# Antibody variants against ribosomal-protein-alanine acetyltransferase

The target was ribosomal-protein-alanine acetyltransferase from Alphaproteobacteria: MTMRTDDVPDDVKPSDLMVLKTGIEGADIVFALHQACFPPGSGERWSHTDLCEVLRMPGTLALIASRDDQPLGYGLARFAADECELLSLAVADPQRRSGVAHALVGHLIHLCRNRSMARLFLEVREDNEAARALYNKSGFKMVGRRPRYYKMANGTAKDAVTMAYSLND

The starting antibody Fv, numbered sequentially along each chain, was: VH: QVQLVQSGAEVKKPGASVKVSCKASGYTFTDEDMHWVRQAPGQGLEWMGYIIPKSGKTKYNEKFKGKATMTSDTSASTAYMELSSLRSDDTAVYYCARDLNHWLTMDYWGQGTTVTVSS VL: DIVMTQSPSTLSASVGDRVTITCKASQSVLYELAWYQQKPGKAPKLLISDARTLRSGVPSRFSGSGSGTEFTLTISSLQPDDFATYFCQQSWNGPLTFGQGTKLEIK

A model of the two together, with the target as the first chain:
């Protein structure tokens, strides 16, 4: 499962951002945003077929953040039992510093709380400092590490860091 | 095809209890959460809460805590809602309804169970 | 609790009319709003999710719009099958809450 964000959120209040839930019916939009954010050879890229398979799984939802009906970013999550996993998060280049990633993560945390999830968790590449800073500022804590999880184009590997947001009161 | 079939109408006296059942078919019961919604005569819809069948966890509208108890039997693909200490203002139609993919939106509804509480 | 207020409470209209039903939230619910149709003696049926997403099998004459605190359901050309009671429902915060309903009657 692939997790990516390039963003370090500014202190932006996106009052005009629209965050909508979708499933398989939004797959083409999610795929287009995914391709813009994960270049070939990054080790984090999904095919259109893989994305559609994930979107058809029970408990999967996508969030699409838009401004003026223009899609800016997405989050892909899966609910199972009392846990939620953020599978993928991406924001298109022109909007990376606009607070879209922060809005997507905040929206997902709110959805999880309303759905009585015990925690929200994710995996992020060890060297993705921007994403780890975003998640840390959002209240996620490191809870684990998976060695050599991401394979890079140059033949090296990177660890996955597991981070979790606890929703227990 | 998704179908939710509820137990039949009940007539109860004040102080009694009632347990309404909701049998699901046409999907994997543990994949989706189950809501309960009531509709008093001539009134609108009122959300009571939901159960997560996979874990047994529940979330109640605070208004119904202590009044309603939601359970499920995953082997029978059936959700239950029990009302205790019935009063005449508990008279209503009670619906079970399936969550749409954890969206807190109800895509399929049972036919409703009328509970009448009279002295 | 977020209070959802529908207007009008009752609406009389003829087949072929364009009708609009309004739903107001006591605080912003962003786009977390659904519309349901209920015929007498029947369970509600989901028409629209996320304020404007038409559910599969719902006729294209139905549409939803709005965000934040004000939402509308529009039926562009009423058909005999459309005479029913309509409810909005928010899913953003607190207990899920419904509007009180709008009864659409034949004139």
């Amino acid at each position: 499962m692939t997790m990516r964000t390039d963003d370090v959120p500014d202190d932006v209040k996106p009052s005009d951002l629209m965050v909508l839930k979708t499933g398989i019916e939004g797959a083409d939009i999610v795929f287009a945003l995914h391709q813009a954010c994960f270049p070939p050879g990054s080790g984090e890229r999904w095919s259109h077929t893989d994305l559609c398979e994930v979107l058809r799984m029970p408990g999967t939802l996508a969030l699409i953040a838009s401004r003026d009906d223009q899609p800016l970013g997405y989050g892909l999550a899966r609910f199972a039992a009392d846990e939620c996993e953020l599978l993928s998060l991406a924001v298109a280049d022109p909007q990376r510093r606009s607070g879209v990633a922060h809005a997507l993560v905040g929206h997902l945390i709110h959805l999880c709380r309303n759905r009585s999830m015990a925690r929200l968790f994710l995996e992020v590449r060890e060297d993705n400092e921007a994403a780890r800073a975003l998640y840390n500022k959002s209240g996620f804590k490191m809870v684990g590490r998976r060695p050599r999880y991401y394979k890079m184009a140059n033949g090296t590997a990177k660890d996955a860091v597991t981070m979790a947001y606890s929703l227990n009161d | 095809q998704v179908q939710l079939v509820q137990s039949g109408a009940e007539v109860k006296k004040p102080g009694a209890s009632v347990k309404v059942s909701c049998k699901a078919s046409g999907y994997t019961f543990t994949d989706e959460d189950m809501h309960w919604v009531r509709q008093a005569p001539g009134q609108g819809l009122e959300w009571m809460g939901y159960i997560i069948p996979k874990s047994g966890k529940t979330k109640y509208n605070e208004k119904f805590k202590g009044k309603a108890t939601m359970t499920s039997d995953t082997s029978a693909s059936t959700a239950y809602m029990e009302l205790s200490s019935l009063r005449s203002d508990d008279t209503a139609v009670y619906y079970c309804a399936r969550d749409l993919n954890h969206w807190l939106t109800m895509d399929y509804w049972g036919q409703g169970t009328t509970v009448t509480v009279s002295s | 609790d977020i209070v959802m207020t529908q207007s009008p409470s009752t609406l009389s209209a003829s087949v072929g009319d364009r009708v609009t039903i309004t739903c107001k939230a006591s605080q912003s619910v962003l786009y977390e709003l659904a519309w349901y149709q209920q015929k007498p003696g029947k369970a509600p049926k989901l028409l629209i999710s996320d304020a404007r997403t038409l559910r599969s099998g719902v006729p294209s004459r139905f549409s939803g719009s709005g965000s934040g605190t004000e939402f509308t359901l529009t039926i562009s050309s009423l058909q005999p099958d459309d005479f029913a009671t309509y409810f909005c429902q928010q899913s953003w915060n607190g207990p899920l809450t419904f509007g009180q309903g709008t009864k659409l009657e034949i004139k």

All structures and outcomes here were computed, and none was confirmed by experiment.

## 1. Heavy-chain His102

With phenylalanine in place of heavy-chain His102, the modelled complex seemed more loosely bound. In CDR-H3, the histidine had rested against target Phe79 while its backbone hydrogen-bonded to target Arg115. The variant could not be placed reliably on the target, so there were no new contacts to explain the loss. The starting design remained the running best.

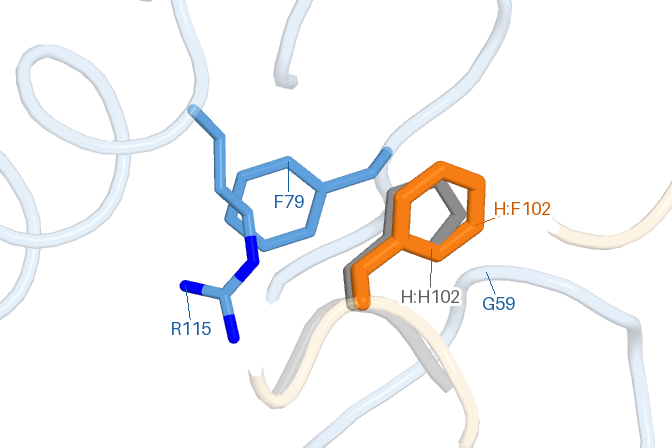
Phenylalanine (orange) in place of heavy-chain His102 (gray), with target Gly59, Phe79 and Arg115 in blue. Here and below, any dashes link polar atoms that lie close in one sampled model; the text goes by what most predictions agree on, which may be fewer bonds.

## 2. Heavy-chain Ser55

Introducing leucine in place of heavy-chain Ser55 gave an improvement in predicted binding. The CDR-H2 serine had made no lasting contact, whereas leucine reached target Ala81 and Asp82, probably covering loop surface that a short polar side chain left exposed.

Heavy-chain Ile52 also took over from heavy-chain Lys54 against target Ala81. New hydrogen bonds ran from heavy-chain Lys57 to the target Ser116 backbone and from light-chain Asn93 to target His110. This variant became the running best.

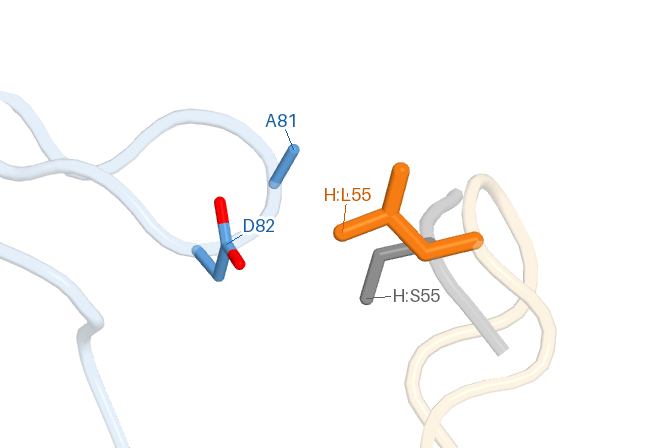
Leucine in place of heavy-chain Ser55, with target Ala81 and Asp82.

## 3. Heavy-chain Leu104

Predicted affinity for the variant with tyrosine in place of heavy-chain Leu104 went down sharply. The leucine had lain against target Asn114 and Arg115 at the end of a helix. Perhaps the longer, rigid ring did not fit there, although no trustworthy binding orientation emerged to show it. Leucine stayed.

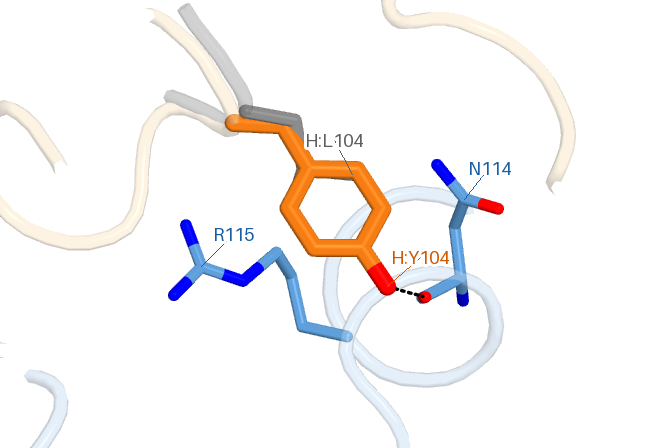
Tyrosine in place of heavy-chain Leu104, with target Asn114 and Arg115.

## 4. Light-chain Ser91

The expected effect of leucine in place of light-chain Ser91 was that binding got neither appreciably stronger nor weaker. A backbone hydrogen bond from this CDR-L3 position to target Asn114 gave way to glancing contacts with target Lys21 and Asn114. The extra hydrocarbon apparently found little to bury, and the replacement was not kept.

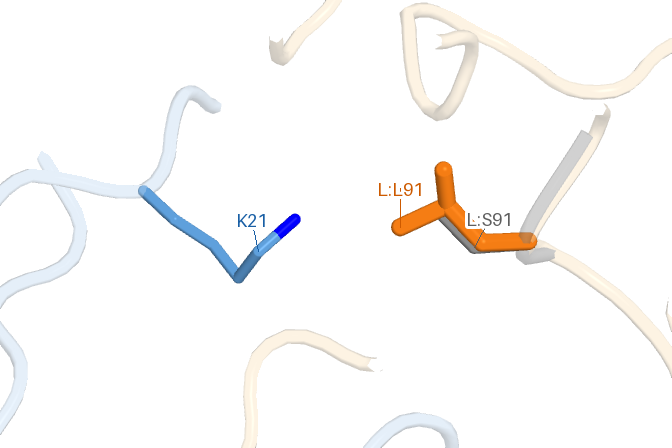
Leucine in place of light-chain Ser91, with target Lys21.

## 5. Heavy-chain Trp103

The computed verdict on tyrosine in place of heavy-chain Trp103 was greatly improved binding. Tryptophan had simply leaned on target Lys21 and Thr22. Tyrosine hydrogen-bonded to the backbone of both, packed against target Lys21 and Leu61, and preserved the position's backbone bond to target Arg115. A slimmer ring tipped with a hydroxyl probably suited this strand because it combined packing with a partner for exposed peptide groups.

Elsewhere, heavy-chain Tyr50 and Lys57 gained packing against target Ser116, while light-chain Ser91 lost its bond to target Asn114. Heavy-chain Tyr103 joined Leu55 in the running best.

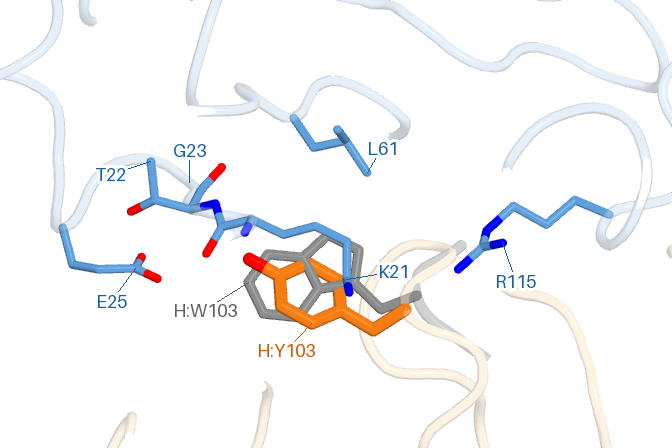
Tyrosine in place of heavy-chain Trp103, with target Lys21, Thr22, Gly23, Leu61 and Arg115.

## 6. Heavy-chain His102, beside Tyr103

On this background, phenylalanine in place of heavy-chain His102 was predicted to be affinity-reducing. It kept the histidine's contacts with target Phe79 and Arg115 and added target Gly59 and Met117, while light-chain Glu32 gained a salt bridge to target Arg115.

However, heavy-chain Tyr50 lost its bond to the target Asn114 backbone and its packing against target Arg115 and Ser116. With nothing in CDR-H2 making up for them, those losses may have outweighed the gains. The running best was unchanged.

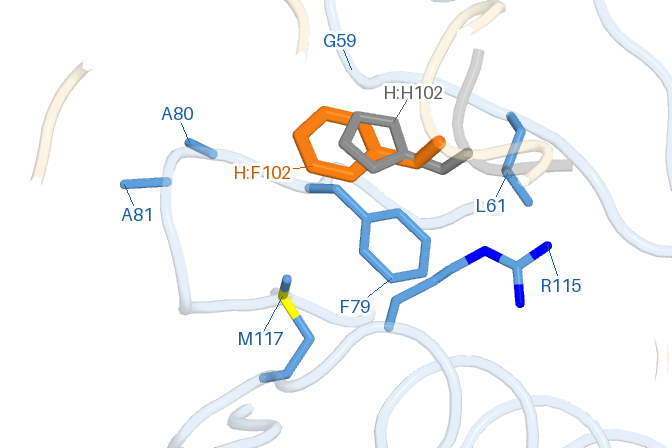
Phenylalanine in place of heavy-chain His102, with target Gly59, Phe79, Arg115 and Met117.

## 7. Heavy-chain His102, light-chain Leu30 and Ala51

With phenylalanine in place of heavy-chain His102, glycine in place of light-chain Leu30 and threonine in place of light-chain Ala51, the predicted complex seemed more loosely bound. Phenylalanine again added target Gly59 and Met117, and heavy-chain Tyr50 again shed contacts along target residues 114 to 116.

Light-chain position 30 lost only a faint contact with target His107, and position 51 had no consistent partner before or after. The pattern resembled the previous variant, though the three effects could not be separated. The combination was set aside.

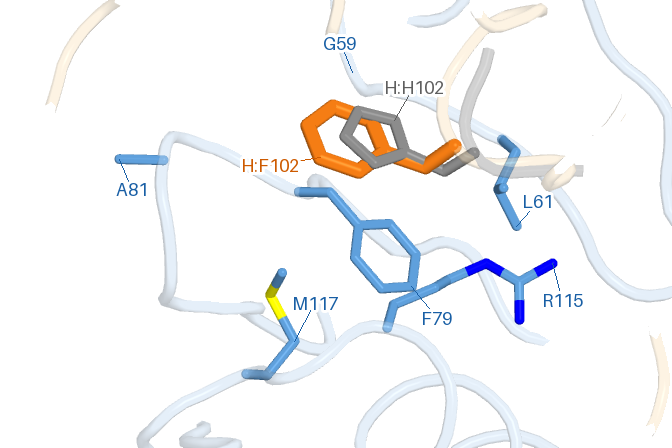
Phenylalanine in place of heavy-chain His102, with target Gly59, Leu61, Phe79, Arg115 and Met117.

## 8. Heavy-chain Tyr50

Introducing lysine in place of heavy-chain Tyr50 brought a decline in predicted binding. Tyrosine had spanned target Asn114, Arg115 and Ser116 through packing and hydrogen bonds. Lysine engaged only Arg115, lying against it and bonding to its backbone, and light-chain Asn93 traded its hydrogen bond to target His110 for simple packing. A flexible chain presumably covered this stretch less well than a broad ring with a hydroxyl. Tyrosine was retained.

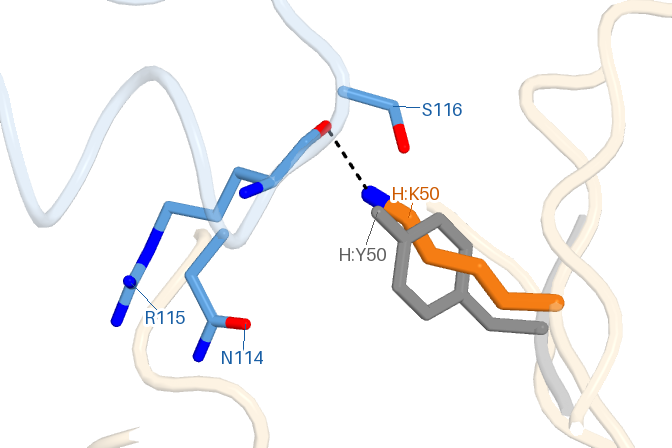
Lysine in place of heavy-chain Tyr50, with target Asn114, Arg115 and Ser116.

## 9. Heavy-chain Asn101 and His102, light-chain Trp92

For the variant with tyrosine in place of heavy-chain Asn101, phenylalanine in place of heavy-chain His102 and threonine in place of light-chain Trp92, predicted affinity fell steeply. The asparagine had bonded to the backbone of target Gly59 and Thr60, and the histidine had met target Phe79. The tryptophan had covered target His107 and His110, a helical surface that threonine was probably too small to span. Without a dependable model of the complex, no single replacement could be blamed, and the variant was dropped.

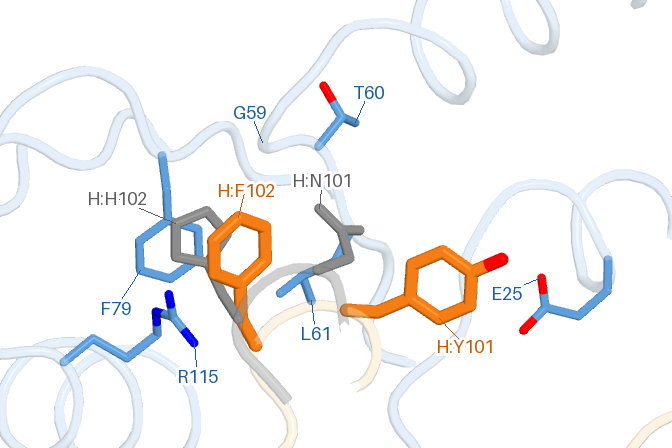
Tyrosine and phenylalanine in place of heavy-chain Asn101 and His102, with target Gly59, Thr60, Phe79 and Arg115.

## 10. Light-chain Tyr31, Asp50 and Gly94

The expected effect of three light-chain replacements, asparagine in place of Tyr31, tyrosine in place of Asp50 and lysine in place of Gly94, was much weaker binding. Tyr31 had covered target Met18 and Leu20, Asp50 had held target Lys21 by a salt bridge and a bond to its backbone, and Gly94 had grazed target Asn114.

Giving up both hydrophobic cover and charge pairing along one strand was a plausible cause, but the variant's placement was too uncertain to tell. None of the three was carried forward.

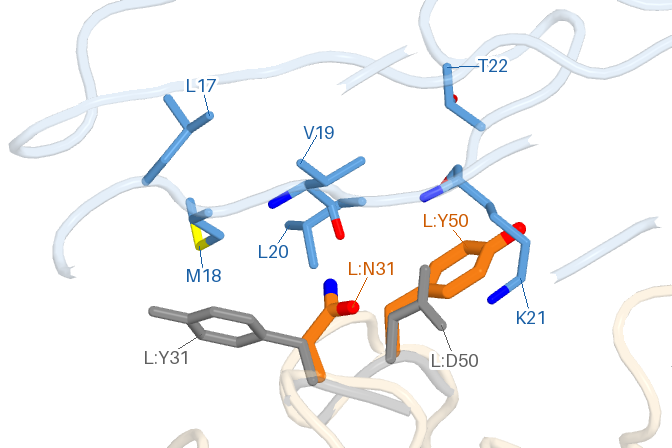
Asparagine and tyrosine in place of light-chain Tyr31 and Asp50, overlaid on the earlier design's pose, with target Met18, Leu20 and Lys21.

## 11. Heavy-chain Leu55 and His102, light-chain Tyr31

The computed verdict on tyrosine in place of heavy-chain Leu55, leucine in place of heavy-chain His102 and glycine in place of light-chain Tyr31 was greatly reduced binding. The new tyrosine exchanged target Asp82 for Ala80 and bonded to the target Ala81 backbone. Leucine contacted target Gly59, Leu61, Phe79 and Arg115 but lacked the backbone bond to Arg115. Glycine only brushed target Met18 and no longer reached Leu20.

Heavy-chain Asp33 and Asp99 gained salt bridges to target Arg115, while heavy-chain Tyr50 lost its packing there and its bonds to target Ser116. The new charge pairs apparently could not offset the combined losses, and the running best stood.

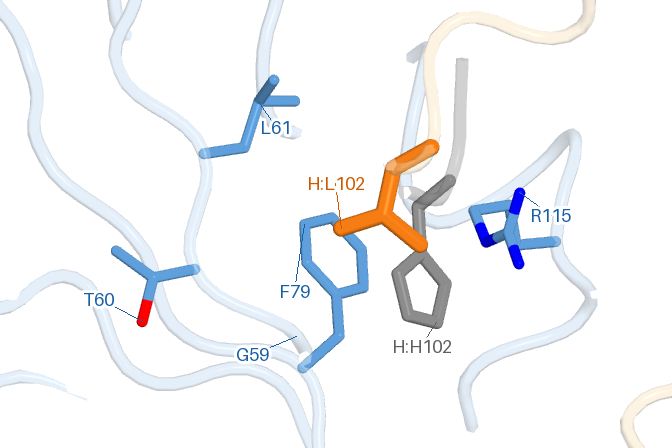
Leucine in place of heavy-chain His102, with target Gly59, Leu61, Phe79 and Arg115.

## 12. Heavy-chain Ile52 and His102, light-chain Leu30

Together, arginine in place of heavy-chain Ile52, phenylalanine in place of heavy-chain His102 and glycine in place of light-chain Leu30 were predicted to be affinity-enhancing. Arginine kept the isoleucine's packing against target Ala81 and added hydrogen bonds to the backbone of target Ala81 and Arg115. Phenylalanine again added target Gly59 and Met117, and glycine skimmed target Met18. Heavy-chain Tyr103 gained a bond to the target Gly23 backbone, and light-chain Tyr31 reached target Val19.

Heavy-chain Tyr50 lost contacts as in variant 7, but here the arginine, a long donor well suited to backbone carbonyls, may have compensated. It was never tested alone, so the credit belonged to the combination. All three replacements entered the running best.

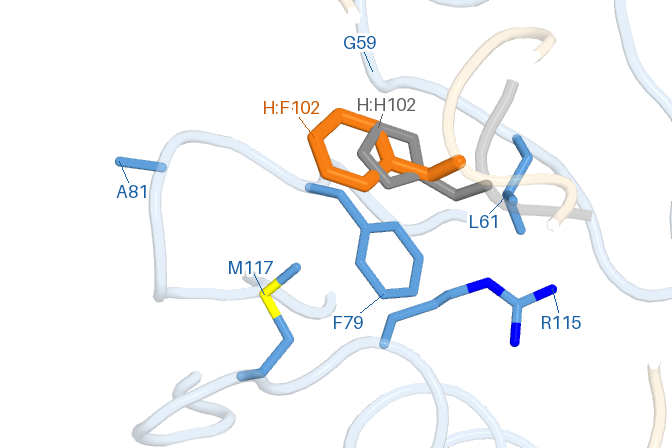
Phenylalanine in place of heavy-chain His102, with target Gly59, Phe79, Ala81, Arg115 and Met117.

## 13. Heavy-chain Lys57

With tyrosine in place of heavy-chain Lys57, the modelled complex seemed about as tightly bound. Lysine had rested on target Ser116 and bonded to its backbone, and tyrosine likewise offered that serine packing and a hydrogen bond. It looked like an even exchange, and lysine stayed.

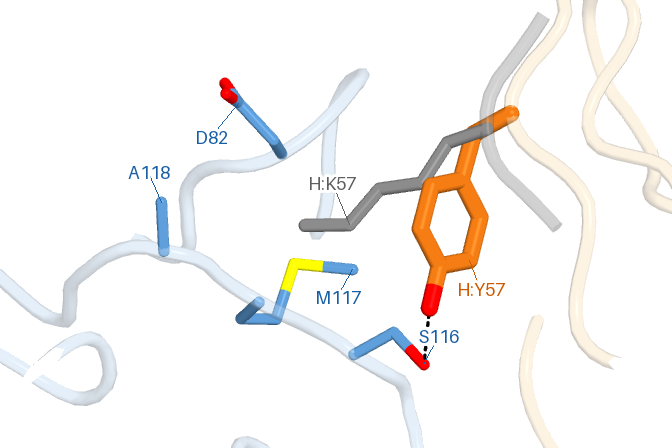
Tyrosine in place of heavy-chain Lys57, with target Asp82, Ser116, Met117 and Ala118.

## 14. Heavy-chain Lys54 and Leu55, light-chain Glu32

Introducing alanine in place of heavy-chain Lys54, histidine in place of heavy-chain Leu55 and arginine in place of light-chain Glu32 produced a large decline in predicted binding. The lysine had contacted target Ala81, the leucine target Ala81 and Asp82, and the glutamate had formed salt bridges with target Lys21 and Arg115.

Arginine beside those two positive charges was probably repelled, but no reliable complex emerged, and the heavy-chain replacements may also have contributed. The variant was discarded.

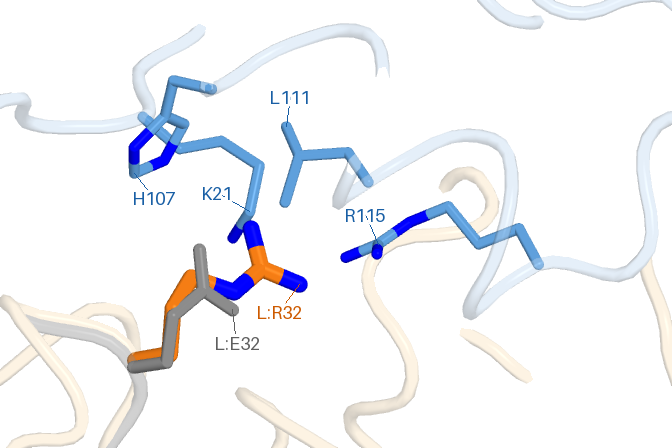
Arginine in place of light-chain Glu32, overlaid on the earlier design's pose, with target Lys21, His107, Leu111 and Arg115.

## The resulting design and the target's preferences

The overall best was variant 12: VH: QVQLVQSGAEVKKPGASVKVSCKASGYTFTDEDMHWVRQAPGQGLEWMGYIRPKLGKTKYNEKFKGKATMTSDTSASTAYMELSSLRSDDTAVYYCARDLNFYLTMDYWGQGTTVTVSS VL: DIVMTQSPSTLSASVGDRVTITCKASQSVGYELAWYQQKPGKAPKLLISDARTLRSGVPSRFSGSGSGTEFTLTISSLQPDDFATYFCQQSWNGPLTFGQGTKLEIK

It carried heavy-chain Arg52, Leu55, Phe102 and Tyr103 with light-chain Gly30. Its interface was modelled with confidence, and its predicted binding was far stronger than that of the starting design.

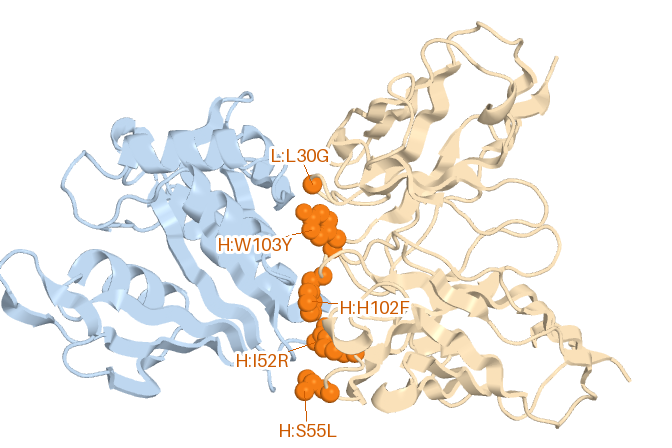
The whole final complex, with the target pale blue, the binder pale orange and side chains that differ from the start as orange spheres.

The predictions favored a binder that surrounded target Arg115 and hydrogen-bonded to exposed target backbone. In the heavy chain, that meant tyrosines at 50 and 103, leucine at 55 against target Ala81 and Asp82, and leucine at 104, with Asn101 retained beside target Gly59 and Thr60. Heavy-chain position 57 accepted lysine or tyrosine. Heavy-chain Phe102, despite its wider packing, was favored only together with heavy-chain Arg52 and light-chain Gly30.

In the light chain, the favored designs kept aromatic Tyr31 over target Met18 and Leu20, aromatic Trp92 over target His107 and His110, and acidic Glu32 and Asp50 facing target Lys21, although these four were changed only in combinations. The predictions argued against variants that shrank those rings or removed those charges, and against lysine at heavy-chain 50 or tyrosine at heavy-chain 104.